Tuning a nanobody against a bacterial thioredoxin

The starting design is a 118-residue nanobody with no well-defined position on its target, a thioredoxin family protein from a Bacteroidales bacterium. All structures and binding outcomes here are computed, with no experiment behind them.

Target: MEVANSPSVNADSSAPTITVTDGKPVVVDFSASWCPPCQQLKPIFASLTKEFEGRVTMVTVDVDENSDMAAKFDVHSIPTLIFFDANGSQQDRLEGFVPEDVLRSRIENLLNSPN

Starting nanobody: QVQLQESGGGLVQAGGSLRLSCAASAAIFRTNVMGWYRQAPGKERAAAAAADYDGITVAADSVKGRFTISRDNAKNTVYLQMNSLKPEDTAVYYCAARSLRDPTRRYWGQGTQVTVSS

Co-folded model of the target and the binder:
């Protein structure tokens, strides 16, 4: 649930969403092969994909092959991780390389958020 | 307005070595992943190797263990050391720069020919 105490006028500016068909949250890794920190993140992302199998859908999207998707989600740097809840709404976003413990913690936050 | 300047191509025998250099302006060098693409005759341009400012590297499987990329941050220059060269390494090698903070922004050199004879 979003807290509505902000004094700024940012209502109705919806972040883009995804379609979630299996009721699981989704983490998208926007990546590229010509991106050394993206490649450094790759084994971390793979390890956590196994750890959270069945609870979170984890996908890598190559921005050079999927420029429309990168543009839709306003991906202006790589690597970028976007965390979507079971309804397809963005809940968290990380830019740049992150260590495994940071990424695990953010996945756990996503799973523990009430829908 | 040459922003990336390659040198070091040429003719070399199979099994030999060659070193490519690419000089860039400080602005491009300090904010971009630097490296090489290559284009063999009749093929599409393909990524070969790259390094970011912190020295983290990536290389295509076809060149791993034979090509080593390095950066000299004081000279704003990246080097590609190519060892154990094979005829299939024959290509035009393009220096390239890519911003990770604006990944659609790319810079290209003019290309340098590497020819590996058997």
């Amino acid at each position: 649930m979003e807290v509505a105490n902000s004094p700024s006028v940012n209502a109705d500016s919806s972040a883009p969403t995804i379609t979630v068909t299996d009721g699981k949250p989704v983490v998208v890794d926007f990546s590229a092969s010509w991106c050394p920190p993206c490649q450094q993140l790759k084994p971390i992302f793979a390890s956590l994909t196994k750890e959270f199998e069945g609870r979170v859908t984890m996908v890598t999207v190559d921005v050079d092959e999927n420029s429309d998707m990168a543009a839709k989600f306003d991906v202006h740097s790589i690597p970028t991780l976007i965390f979507f809840d079971a309804n397809g709404s963005q809940q968290d976003r990380l830019e740049g390389f992150v260590p495994e413990d940071v990424l695990r913690s953010r996945i756990e936050n996503l799973l523990n958020s009430p829908n | 307005q040459v922003q990336l300047q390659e040198s070091g191509g040429g003719l070399v025998q199979a099994g030999g070595s060659l070193r490519l250099s690419c000089a860039a302006s400080a602005a491009i060098f300090r904010t971009n992943v630097m490296g090489w693409y290559r284009q063999a005759p009749g093929k599409e341009r393909a990524a070969a190797a790259a390094a970011d400012y912190d020295g983290i590297t990536v290389a295509a499987d076809s060149v791993k263990g034979r090509f080593t990329i390095s950066r000299d941050n004081a000279k704003n220059t990246v080097y590609l050391q190519m060892n154990s060269l094979k005829p299939e390494d024959t290509a035009v090698y393009y220096c390239a720069a890519r911003s990770l903070r604006d990944p659609t922004r790319r810079y290209w050199g003019q290309g340098t020919q590497v020819t590996v004879s058997s």

Each variant mutates the working design, the best so far, and is compared with it. Nanobody residues are numbered sequentially, and its three binding loops are CDR1, CDR2 and CDR3.

Problem: What's the call on L100F in CDR3: keep, cut or indifferent?

Solution: Cut; predicted binding worsens. Neither the leucine nor the bulkier phenylalanine version docks convincingly, so contacts cannot tell us why.

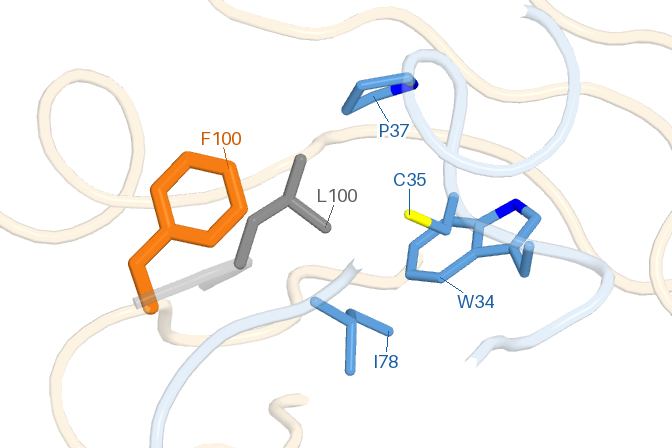
L100F near target W34, C35, P37 and I78, with the old side chain gray, the new one orange and the target blue. These views use one predicted model apiece and draw its polar contacts as dashes; some don't hold up in repeat predictions, and the text doesn't count them.

Problem: Would R98L in CDR3 be a gain or a loss?

Solution: Neither, as predicted. Trading a positive charge for a hydrophobic side chain leaves the nanobody's placement just as uncertain. R98 stays.

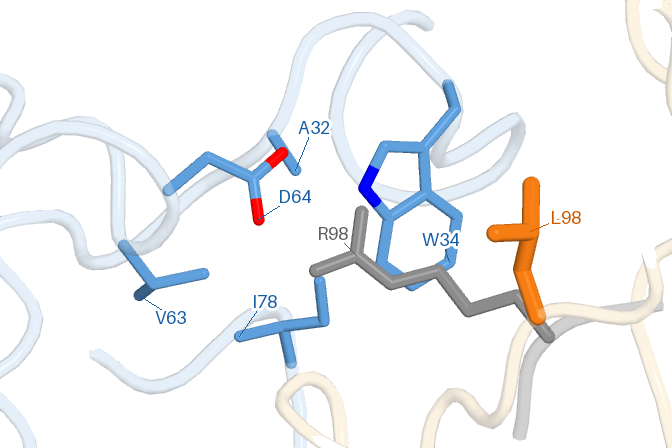
R98L with target W34, V63, D64 and I78.

Problem: Does A50M in CDR2 make the nanobody stickier?

Solution: Yes, far stickier in the prediction. A well-defined complex appears, with M50 against the target's W34. Methionine's long, flexible side chain probably reaches tryptophan surface that alanine cannot. A50M joins the working design.

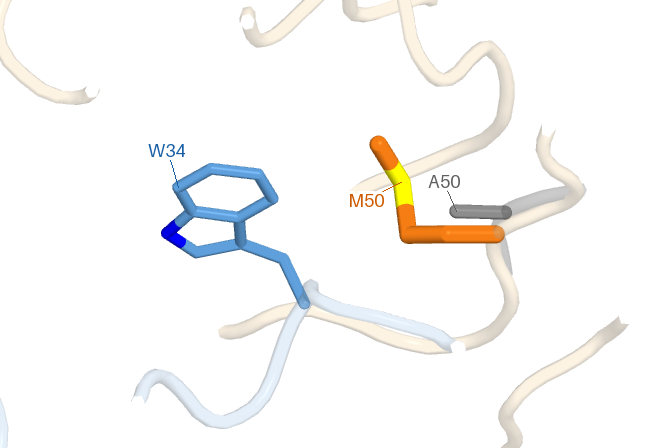
A50M beside target W34.

Problem: Keep, cut or indifferent for R98F?

Solution: Cut; predicted binding falls sharply. In the docked design, R98 lies against the target's W34 and forms a salt bridge with its D64. Phenylalanine keeps the tryptophan contact but has no charge to offer the aspartate, the likely cost.

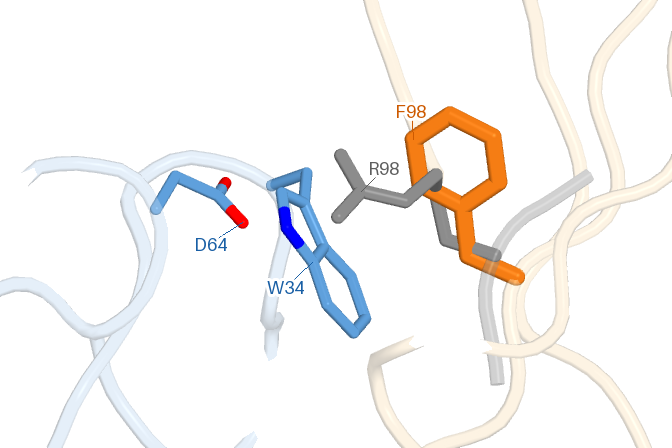
R98F with target W34 and D64.

Problem: Is R98N a gain or a loss?

Solution: A large predicted loss. Asparagine also touches target W34, but it is short and neutral, and the bridge to D64 disappears. Polarity alone seems insufficient.

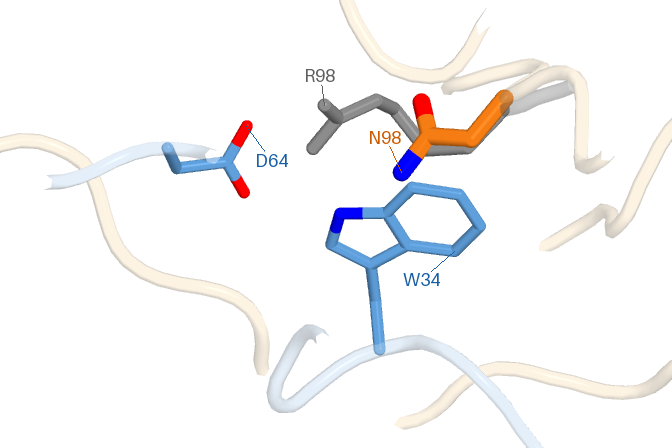
R98N with target W34 and D64.

Problem: Does M50L make for a stickier binder?

Solution: No, it is modelled as much less sticky. Both residues contact target W34, so the contacts leave this unexplained. Perhaps branched leucine fits the ring less well than slender methionine.

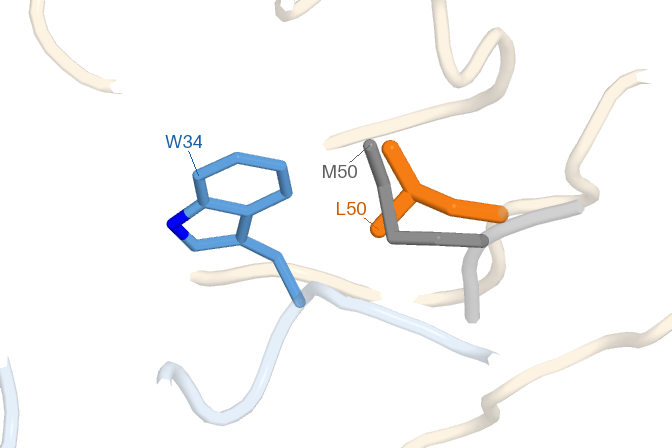
M50L beside target W34.

Problem: What's the call on T57S in CDR2?

Solution: Indifferent; predicted binding is flat. Threonine and serine both just graze target P36, suggesting the extra methyl matters little. The nanobody's D52 loses its own contact with P36 at no clear cost. T57 stays.

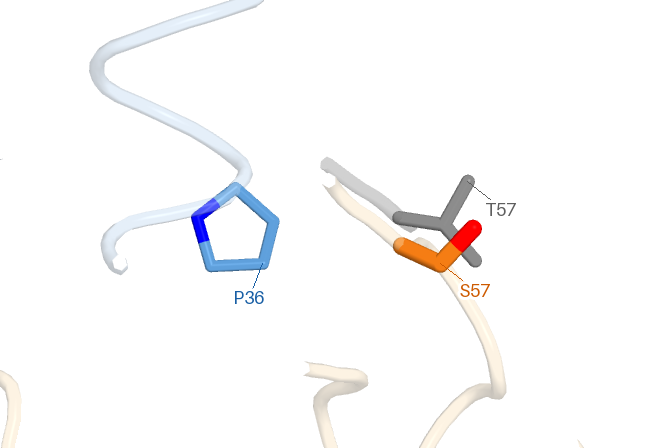
T57S near target P36.

Problem: Would L100R be a gain or a loss?

Solution: A heavy predicted loss. L100 nestles against the target's W34, C35 and P37, and its backbone hydrogen-bonds to that of target I78. With arginine, the complex is no longer reliably placed. A long, charged side chain probably suits this nonpolar patch poorly.

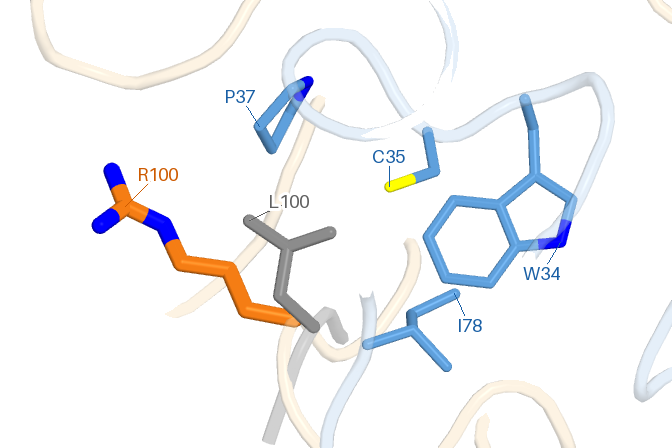
L100R laid onto the earlier design's pose, with target W34, C35, P37 and I78.

Problem: Does S99T in CDR3 make the nanobody stickier?

Solution: No, far less sticky by prediction. Either residue only brushes target W34, so the contacts offer no explanation. Threonine's branch might disturb the loop between the nanobody's R98 and L100.

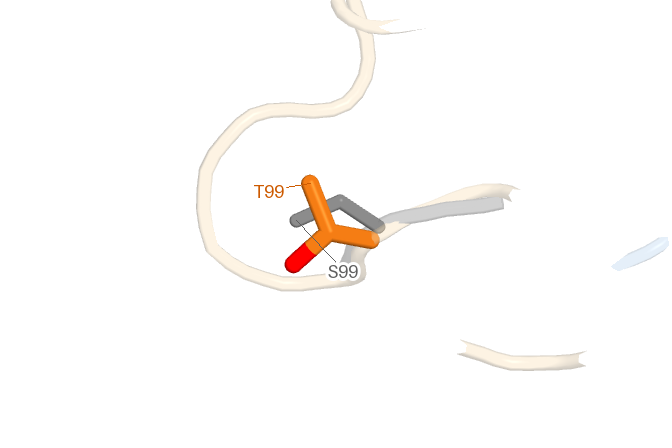
S99T, with no target residue close enough to draw.

Problem: Keep, cut or indifferent for A51F in CDR2?

Solution: Cut; predicted binding is much worse. A51 has only a glancing contact with target P36, yet with phenylalanine the docking becomes uncertain. There may be no room for a ring right beside the nanobody's M50.

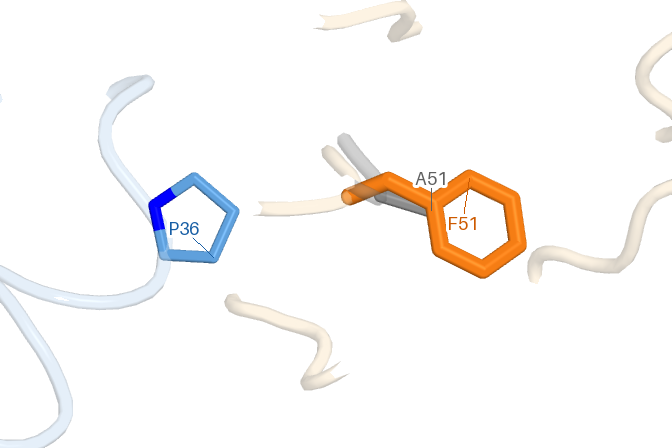
A51F laid onto the earlier design's pose, near target P36.

Problem: Is T57R a gain or a loss?

Solution: A large predicted loss. Threonine's light touch on target P36 gives way to a complex with no dependable arrangement. Since serine is tolerated, arginine's size or charge is the likely trouble.

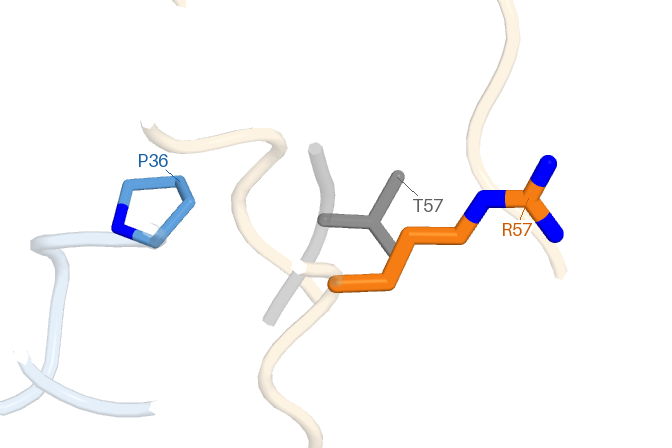
T57R laid onto the earlier design's pose, near target P36.

Problem: Does P103I in CDR3 make the nanobody stickier?

Solution: Yes, stickier in the prediction. Proline rests on the target's W34 and I78. Isoleucine gives up W34 but lies along target V63, V75, H76, S77 and I78, adding a backbone hydrogen bond with H76. Unlike proline, it has a backbone NH to donate, so both packing and backbone pairing may contribute. P103I joins A50M in the working design.

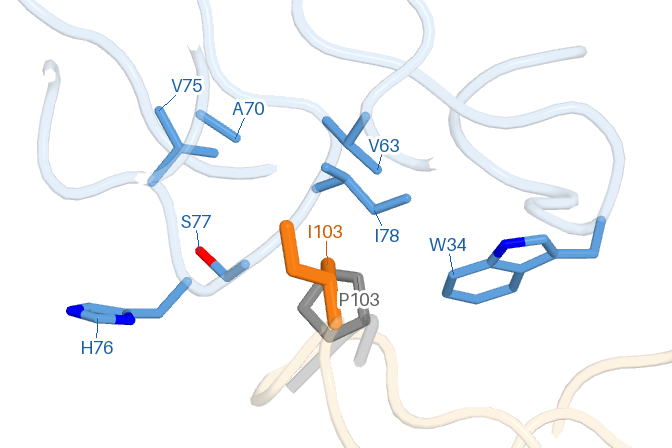
P103I with target W34, V63, V75, H76, S77 and I78.

Problem: What's the call on R98V?

Solution: Cut; predicted binding drops steeply. Valine retains target W34 but loses the salt bridge to D64, as phenylalanine and asparagine do. The earlier indifference to R98L probably reflects a design with no settled pose in which to use that charge.

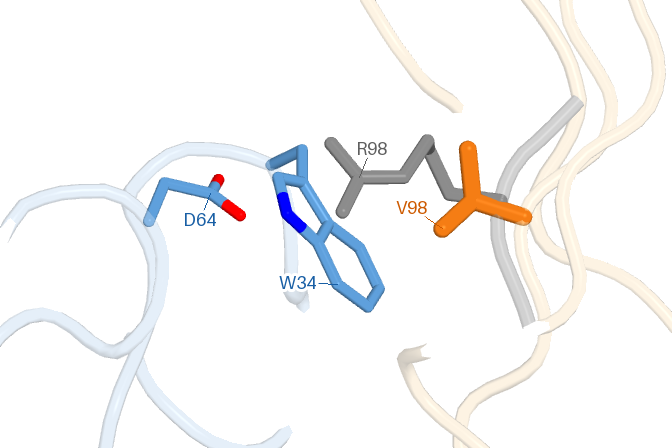
R98V with target W34 and D64.

Problem: Would D102S in CDR3 be a gain or a loss?

Solution: Neither, in the model. D102 hydrogen-bonds to target H76 backbone to backbone, and serine does the same, so the charge appears dispensable. The working design is unchanged.

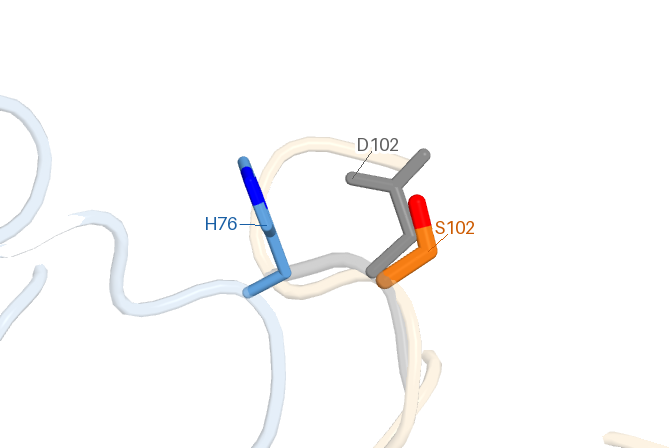
D102S beside target H76.

Problem: Does V58P in CDR2 make for a stickier binder?

Solution: No, predicted binding is far weaker. Valine sits against the target's W34, P36 and Q39, whereas proline meets only S33. The nanobody's Y37 and A47 also lose target W34, and its I103 loses target S77. Proline's constrained backbone may shift the wider interface.

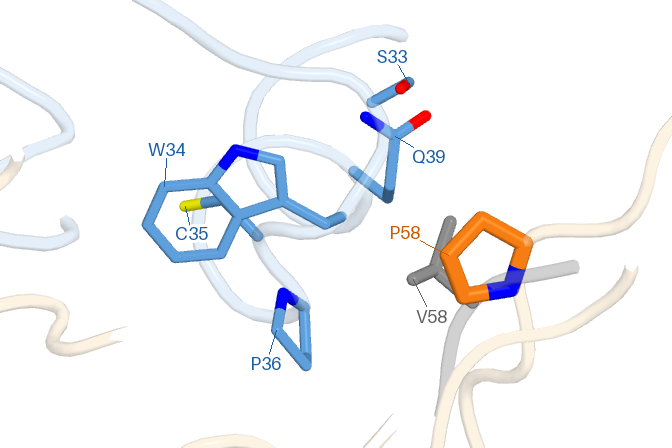
V58P with target S33, W34, P36 and Q39.

Problem: Keep, cut or indifferent for D102T?

Solution: Indifferent; predicted binding holds level. Threonine preserves the backbone bond to target H76, again suggesting that the main chain does the work here. D102 stays.

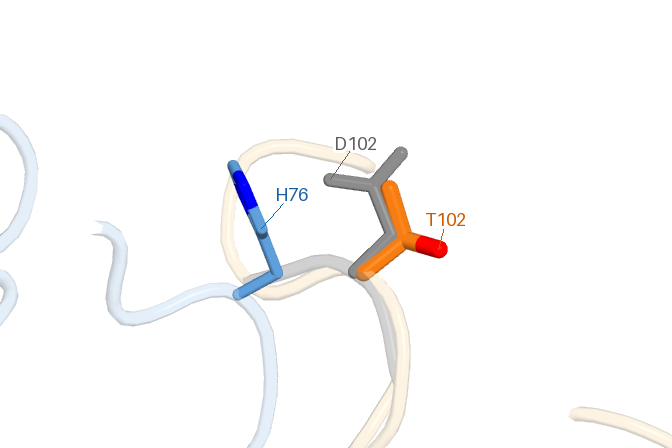
D102T beside target H76.

The best design is A50M+P103I, which has a confidently modelled interface and is predicted to bind far better than the start.

Final nanobody: QVQLQESGGGLVQAGGSLRLSCAASAAIFRTNVMGWYRQAPGKERAAAAMADYDGITVAADSVKGRFTISRDNAKNTVYLQMNSLKPEDTAVYYCAARSLRDITRRYWGQGTQVTVSS

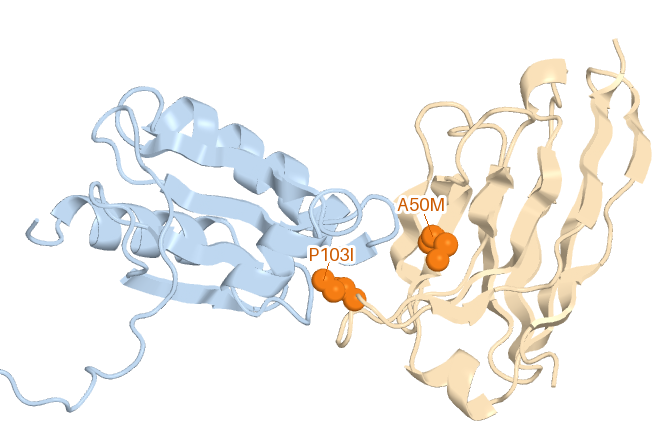
The final complex, with the target pale blue, the nanobody pale orange and the mutated side chains as orange spheres.

So what does this target want? The predictions favor surrounding its W34 with well-fitted, mostly nonpolar side chains: methionine at nanobody position 50, valine at 58 and leucine at 100, supported by V33 and the framework's Y37 and A47. The nanobody's V33, D52, I56 and V58 cover the target's helical P36.

They also favor arginine at 98, which both touches target W34 and pairs with D64, an aspartate that the nanobody's R106 bridges too. Along the target's V75 to I78 loop, they favor hydrophobic isoleucine at 103 and backbone hydrogen bonds from positions 100, 102 and 103. Position 102 accepts aspartate, serine or threonine, and 57 accepts threonine or serine.

The changes to avoid, by these predictions, are removing the charge at 98 once the nanobody is docked, arginine at 57 or 100, phenylalanine at 51 or 100, and proline at 58. Even mild-looking swaps, leucine at 50 and threonine at 99, carry a large predicted cost.